Client: Here are the target, a SPOR domain-containing protein from an unclassified Symploca, and the starting nanobody.

Target: MNELERQVYLQRLCPWCLIKPLPNMQRTVVGRFRTQNDAEGHMRALHSLMPTNNYIVVFDPAPNQGETSL

Starting design: QVQLQESGGGLVQAGGSLTLSCAVSGLIGSIVAMGWFRQAPGKEREFVAAIFRSTGSTYYTDSVKGRFTISRDNAKNTVFLQMNSLKPEDTAVYYCAAVIELYDEETGRPILELYWGQGTQVTVSS

Predicted structure:
């Protein structure tokens, strides 16, 4: 198994993706979580700390390895 | 009830370093995240850094990235802020904060509460 295939496999273990949207439809991946509950709990805590920042949770089980930071 | 006590503030020359500490007591098992905020004279309190208990994930405001590091001890009762390459713009009262998860006994829904320390003054002279 090459390194790219290994990284895709590991990302499938944590398919719940926490994203910070940026201007001009860009995004930054903040973290990945194994379950939706973990991702959403983390998101709620971030909103407590930084209430003006927007975070979203998306299901992304097989992200492209060449995906640029959004 | 949670109590937060900061220490480590003081006067330091620009380019210098300080380490802030925050000791936590009460409701320790309910802590989701801990962090630091700061308030300069005439400005609103702003987020500086946070660390999450379960994941160890850290977050920083842009103006401190690469200069400040948040950490906690193995007992998880103390959080630290290492401040390096300090600038006069970092002068502020620094507050420790904790995000506590509580449950509404009537609905069973989680409620997140922020608790604050009393603050410690950091002054950076040029």
């Amino acid at each position: 198994m090459n390194e790219l295939e290994r990284q895709v496999y590991l990302q499938r273990l944590c398919p719940w993706c926490l994203i910070k949207p940026l201007p001009n439809m860009q995004r930054t991946v903040v973290g990945r979580f194994r379950t939706q509950n973990d991702a959403e709990g983390h998101m709620r805590a971030l909103h407590s700390l930084m209430p003006t920042n927007n975070y979203i949770v998306v299901f992304d089980p097989a992200p492209n390895q060449g995906e640029t930071s959004l | 009830q949670v109590q937060l006590q900061e220490s480590g503030g003081g006067l330091v020359q620009a380019g210098g370093s300080l380490t802030l500490s925050c000791a936590v007591s009460g409701l320790i098992g309910s802590i989701v995240a801990m962090g630091w905020f700061r308030q300069a004279p005439g400005k609103e309190r702003e987020f500086v850094a946070a660390i999450f208990r379960s994941t160890g994930s850290t977050y920083y405001t842009d103006s401190v990235k690469g200069r400040f590091t948040i950490s906690r001890d193995n007992a998880k009762n103390t959080v630290f802020l290492q401040m390096n390459s300090l600038k006069p713009e970092d002068t502020a009262v620094y507050y420790c904060a904790a995000v506590i998860e509580l449950y509404d006994e009537e609905t069973g829904r989680p409620i997140l509460e922020l608790y604050w320390g009393q603050g410690t003054q950091v002054t950076v002279s040029s």

How does the design sit?

Consultant: All structures and outcomes here are computed, not measured in a laboratory. With each chain numbered sequentially, the binder sits mainly against a target helix. Its framework Phe37 and Phe47 and CDR3 Val99 gather around target Leu49, with Phe47 also reaching Met50. In CDR2, Phe52 covers target His42, Ala45, Leu46 and Leu49, while Tyr59 lies against Val30, His42 and Leu46 and hydrogen-bonds to His42. CDR3 Leu112 rests on target Arg44 and Ala45.

Client: What does the first trial, p.Ala33Val+p.Tyr59Ile, do?

Consultant: The modelled interface improves, making this the working design. In CDR1, alanine only grazes target Leu49, whereas valine nestles against Ala45 and Leu49. Binder Ile59 gives up target His42 but keeps Val30 and Leu46. The pose shifts, bringing binder Val32 onto target Ala45 and moving binder Phe52 from Ala45 and Leu49 to Leu18 and Val30. Branched hydrophobic residues plausibly suit this nonpolar surface, though neither mutation can be credited alone.

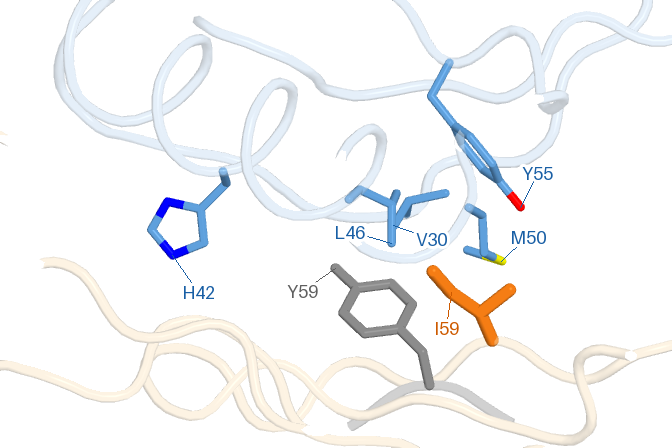
Binder p.Tyr59Ile near target Val30, His42 and Leu46, with the old side chain gray, the new one orange and target residues blue. The close-ups each come from a single predicted structure, whose polar contacts are dashed; only those that persist from model to model count as bonds in the text.

Client: And p.Thr58Pro+p.Leu114Arg?

Consultant: This pair is expected to enhance affinity and is carried forward. CDR3 Leu114 only brushes target Ser48 and Leu49; arginine hydrogen-bonds to both backbones and lies along Leu49. The helix ends here, so exposed carbonyls may welcome a positive hydrogen-bond donor. Binder Phe37 also gains target Met50. CDR2 Pro58 loses threonine's faint touch on target Leu70, and its contribution is unclear.

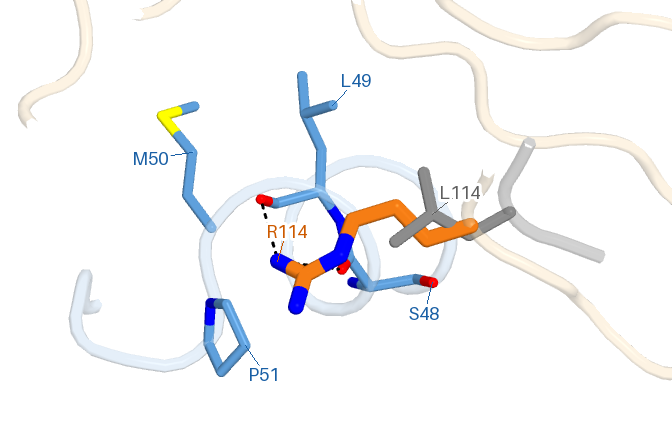
Binder p.Leu114Arg beside target Ser48, Leu49, Met50 and Pro51.

Client: How does p.Ile59Val+p.Arg114Ser compare?

Consultant: Predicted affinity decreases sharply, so both are dropped. Binder Val59 still meets target Val30 but no longer Leu46. Binder Ser114 hydrogen-bonds to target Ser48 but loses arginine's hold on Leu49. Both side chains are shorter, and lost reach at either could be responsible.

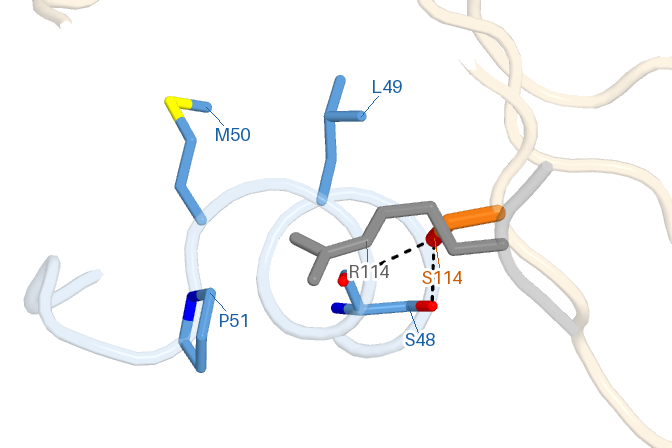
Binder p.Arg114Ser with target Ser48, Leu49, Met50 and Pro51.

Client: What about p.Ala97Leu+p.Leu112Ile?

Consultant: The calculation disfavors it, and the working design stays. In CDR3, Leu97 sits against target Leu49, which alanine hardly reaches. But Ile112 only skims target Arg44 and Ser48, where leucine rests on both and on Ala45. Binder Val33 also loses target Ala45, and binder Phe37 loses Met50. Added bulk at 97 or altered branching at 112 may unsettle the surrounding fit.

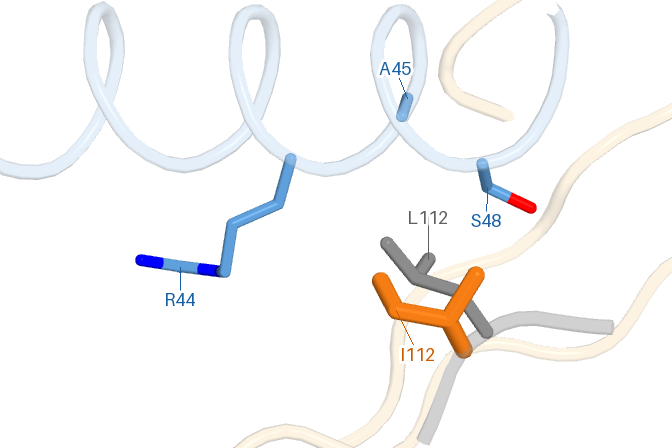
Binder p.Leu112Ile next to target Arg44, Ala45 and Ser48.

Client: What happens with p.Phe52Tyr+p.Ser54Leu+p.Ala97Arg?

Consultant: The modelled interface deteriorates badly, and the variant is set aside. No reliable pose emerges, so only the old contacts offer clues. Binder Phe52 lies against target Leu18, His42 and Leu46, where a hydroxyl may fit poorly. Leucine cannot keep binder Ser54's hydrogen bond to His42, and Arg97 would put a charge near target Leu49.

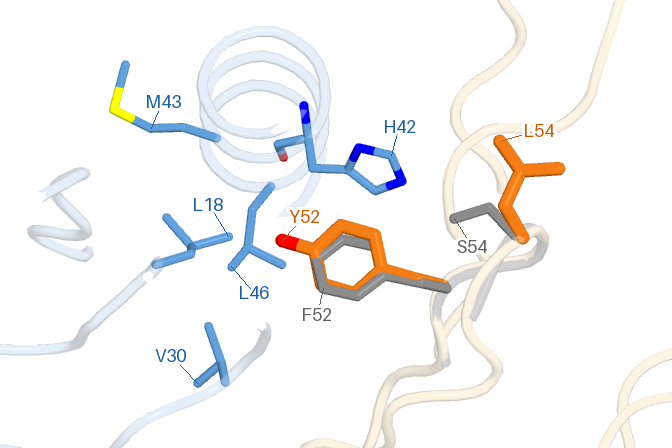
Binder p.Phe52Tyr+p.Ser54Leu overlaid on the earlier pose, near target Leu18, Val30, His42 and Leu46.

Client: And p.Ser54Arg+p.Thr55Asp+p.Ser57Ile?

Consultant: Predicted affinity increases, and all three CDR2 mutations join the working design. Arg54 trades serine's hydrogen bond to target His42 for a salt bridge with Asp38. Binder Asp55 now hydrogen-bonds to His42, where threonine only grazes target Phe33. Binder Ile57 covers target Val30 and Phe33, whereas serine scarcely reaches Val30. Matching polar groups to the helix and a hydrophobic group to the strand residues probably outweighs some lost packing on target Leu18 and Ala45.

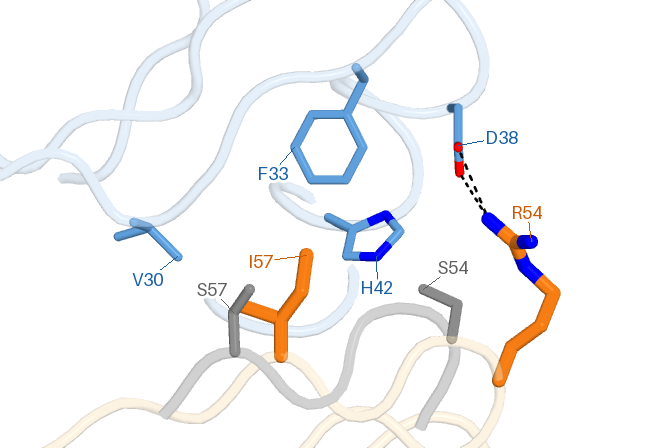
Binder p.Ser57Ile+p.Ser54Arg with target Val30, Phe33, Asp38 and His42.

Client: What does p.Glu105Arg+p.Thr107Leu do?

Consultant: The modelled interface is essentially unchanged, and neither is kept. These CDR3 positions make no lasting target contact before or after, which may explain why even a charge reversal passes unnoticed.

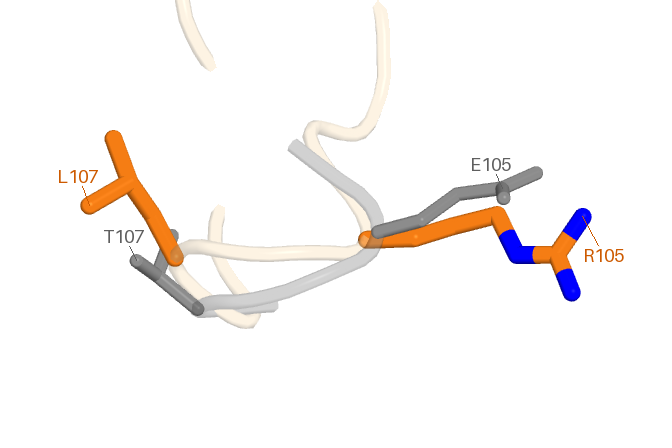
Binder p.Glu105Arg+p.Thr107Leu, with no target residue close enough to draw.

Client: How about p.Phe52Arg+p.Asp55Glu+p.Arg114Leu?

Consultant: It is expected to hurt greatly and is discarded. The variant has no trustworthy placement. A charge replaces the binder's ring against target His42 and Leu46, and the side chain bonding to His42 lengthens. Leucine also cannot reproduce binder Arg114's hydrogen bond to the backbone of target Leu49. Any of these could contribute.

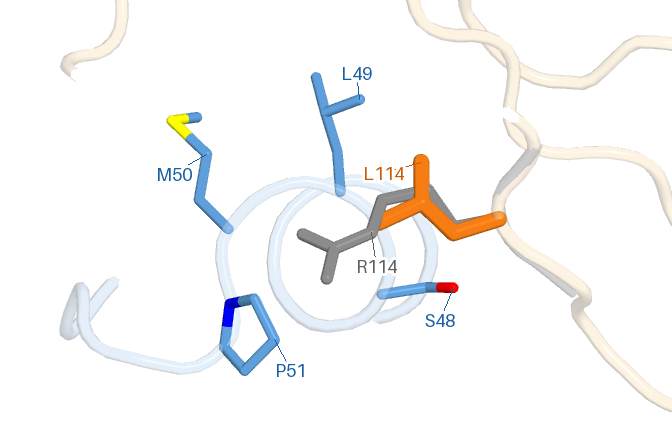
Binder p.Arg114Leu superimposed on the earlier pose, beside target Ser48, Leu49, Met50 and Pro51.

Client: And p.Ser30Arg+p.Arg53Leu+p.Thr107Leu?

Consultant: Predicted affinity stays about level, so the working design stands. These binder positions lie in CDR1, CDR2 and CDR3 respectively, and none steadily engages the target with either side chain.

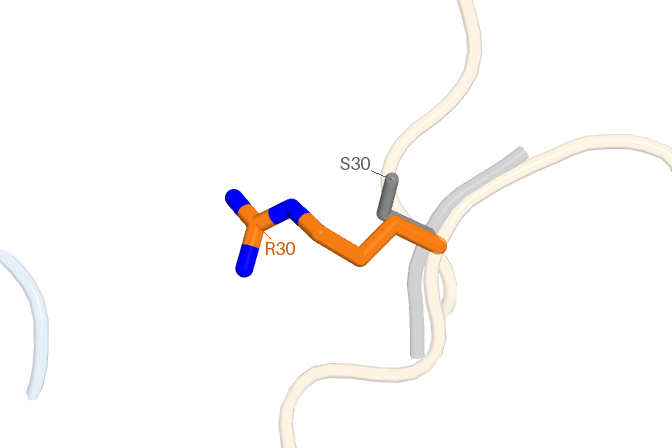
Binder p.Ser30Arg, with no target residue within drawing range.

Client: What comes of p.Arg53Leu+p.Leu102Ile?

Consultant: The calculation is indifferent, and neither is adopted. Binder position 53 has no persistent target partner despite lying between contacting residues, and CDR3 position 102 likewise has none as leucine or isoleucine.

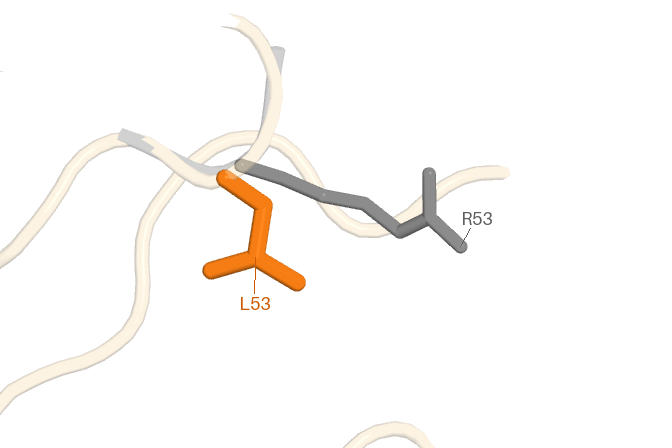
Binder p.Arg53Leu, with no target residue near enough to show.

Client: What about p.Phe52His+p.Val99Ile?

Consultant: This trial is strongly disfavored by the calculation and goes no further. Without a dependable pose, the cause is uncertain. Histidine is smaller and more polar than the phenylalanine covering target His42 and Leu46, while isoleucine may crowd binder Val99's place against target Ser48 and Leu49.

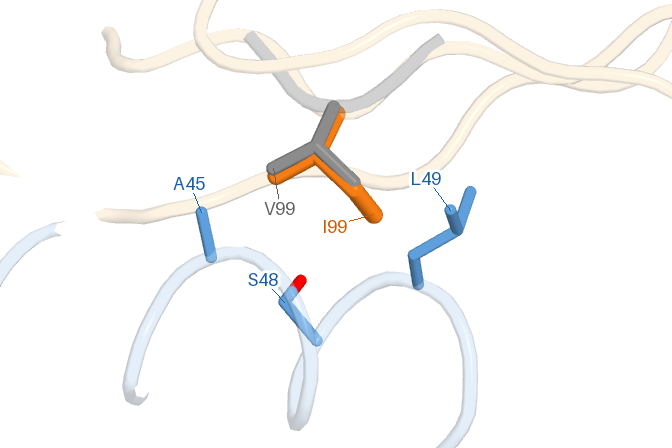
Binder p.Val99Ile laid onto the earlier pose, near target Ala45, Ser48 and Leu49.

Client: And p.Phe52Trp+p.Ile59Val+p.Arg114Gly?

Consultant: These are expected to reduce affinity greatly, so none is retained. The binder's placement becomes uncertain. Tryptophan may be too large for the site on target His42 and Leu46, valine may again fall short of Leu46, and glycine removes the side chain lying along target Leu49 and Pro51.

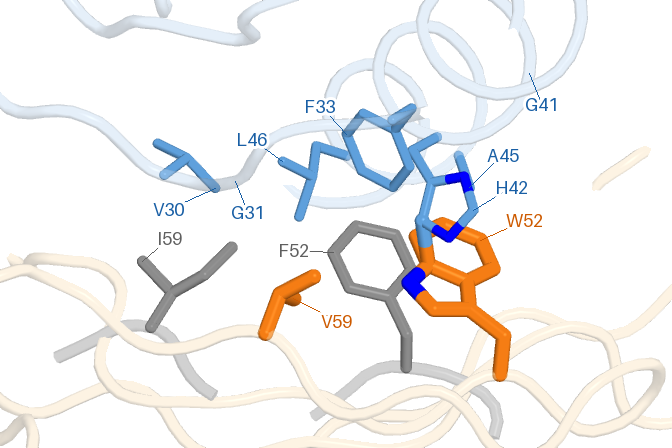
Binder p.Phe52Trp+p.Ile59Val among target Val30, Phe33, His42, Ala45 and Leu46.

Client: How does p.Val33Ile+p.Glu113Tyr fare?

Consultant: Predicted affinity is much the same, and the working design remains. Binder Ile33 keeps valine's contacts with target Ala45 and Leu49 and adds Leu46. CDR3 Tyr113 loses glutamate's marginal touch on target Ser48. There seems to be room for isoleucine at 33, though the extra contact brings no evident gain in this pairing.

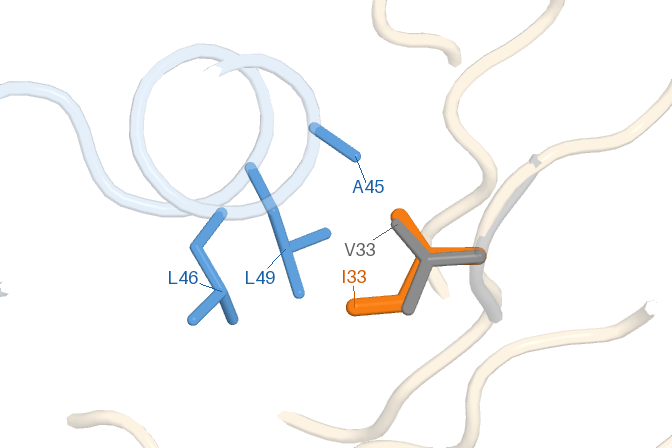
Binder p.Val33Ile against target Ala45, Leu46 and Leu49.

Client: What does p.Phe52Ser+p.Asp55Ser+p.Leu112Arg do?

Consultant: The modelled interface deteriorates severely, and these are left behind. No convincing pose is available to inspect. Serine at 52 removes the ring covering target His42 and Leu46, and serine at 55 removes the negative charge beside His42. Binder Arg112 would bring a positive charge toward target Arg44, where leucine fits, possibly causing repulsion.

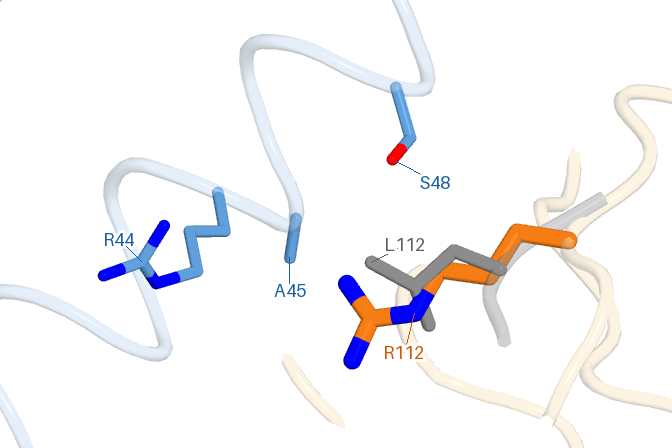
Binder p.Leu112Arg near target Arg44, Ala45 and Ser48.

Client: And p.Ile57Leu+p.Ala97Trp?

Consultant: Predicted affinity decreases steeply, so the pair is not taken up. The complex has no well-defined arrangement. Leucine reshapes the side chain resting on target Val30 and Phe33, and tryptophan adds considerable bulk near target Leu49. Crowding at binder position 97 would fit the earlier leucine and arginine trials, but each includes other mutations.

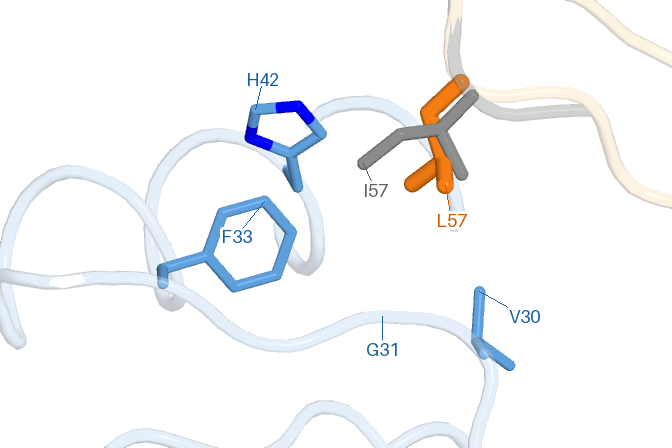
Binder p.Ile57Leu beside target Val30, Gly31, Phe33 and His42.

Client: What happens with p.Asp55Asn+p.Arg114Asp?

Consultant: It is expected to hurt considerably and is not kept. With no credible pose, I can only infer why. Asparagine neutralizes the binder's partner for target His42. Aspartate at 114 is short and negative, a poor substitute for arginine in hydrogen-bonding to the backbone of target Leu49 at the helix end.

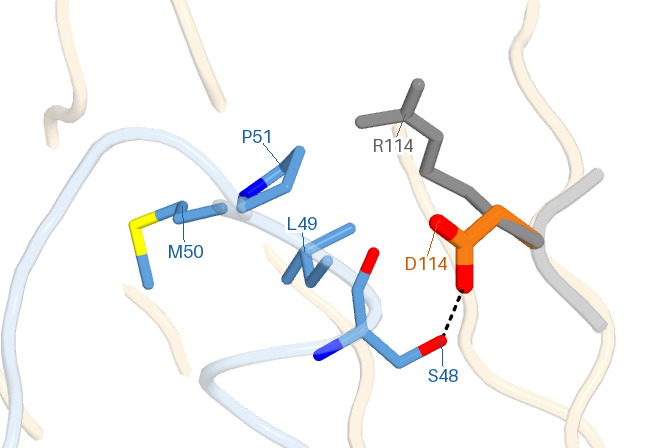
Binder p.Arg114Asp placed on the earlier pose, with target Ser48, Leu49, Met50 and Pro51.

Client: And p.Asp55Ser+p.Ile57Val?

Consultant: This is expected to reduce affinity, leaving the working design in place. Binder Ser55 still hydrogen-bonds to target His42 and also rests against it, but lacks aspartate's charge. Binder Val57 keeps target Val30 and loses Phe33. Either the missing charge or the shorter hydrophobic reach could account for the decline.

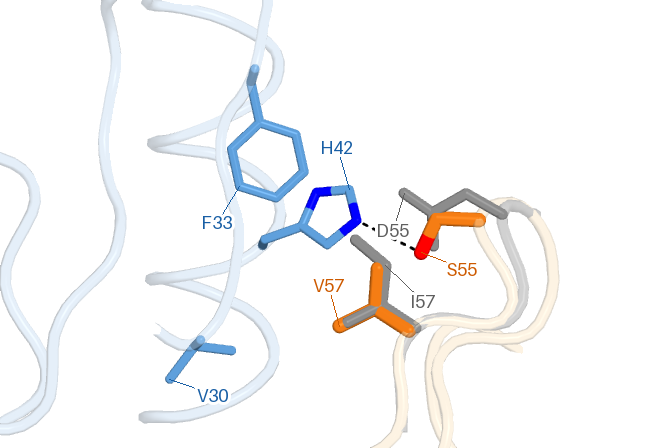
Binder p.Ile57Val+p.Asp55Ser with target Val30, Phe33 and His42.

Client: Which design is best overall?

Consultant: The one carrying p.Ala33Val+p.Ser54Arg+p.Thr55Asp+p.Ser57Ile+p.Thr58Pro+p.Tyr59Ile+p.Leu114Arg. The calculation favors it greatly over the start, although its predicted interface is only moderately confident.

Final design: QVQLQESGGGLVQAGGSLTLSCAVSGLIGSIVVMGWFRQAPGKEREFVAAIFRRDGIPIYTDSVKGRFTISRDNAKNTVFLQMNSLKPEDTAVYYCAAVIELYDEETGRPILERYWGQGTQVTVSS

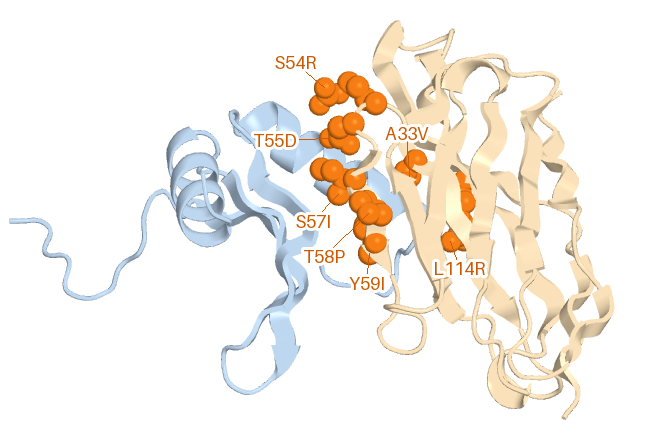
The whole final complex, with the target pale blue, the binder pale orange and side chains that differ from the start as orange spheres.

Client: So what does this target want from a binder?

Consultant: The predictions favor close hydrophobic cover of its helix. Binder Val32 meets target Ala45, and valine or isoleucine at 33 spans Ala45 and Leu49. Binder Phe37, Phe47 and Val99 surround the stretch from target Ser48 to Met50, Phe52 covers His42 and Leu46, and Leu112 rests on Arg44 and Ser48. Isoleucines at binder positions 57 and 59 extend that cover to target Val30 and Phe33.

They also favor well-placed polar partners: binder Arg54 for target Asp38, binder Asp55 for target His42, and binder Arg114 for the backbone at the helix end.

They argue against replacing Phe52, Leu112 or Arg114, shortening Ile57 or Ile59, and enlarging Ala97, although these mutations always come in combination, so individual blame is uncertain. Mutations at binder positions 30, 53, 102, 105 and 107, which lack steady target contact, make little predicted difference.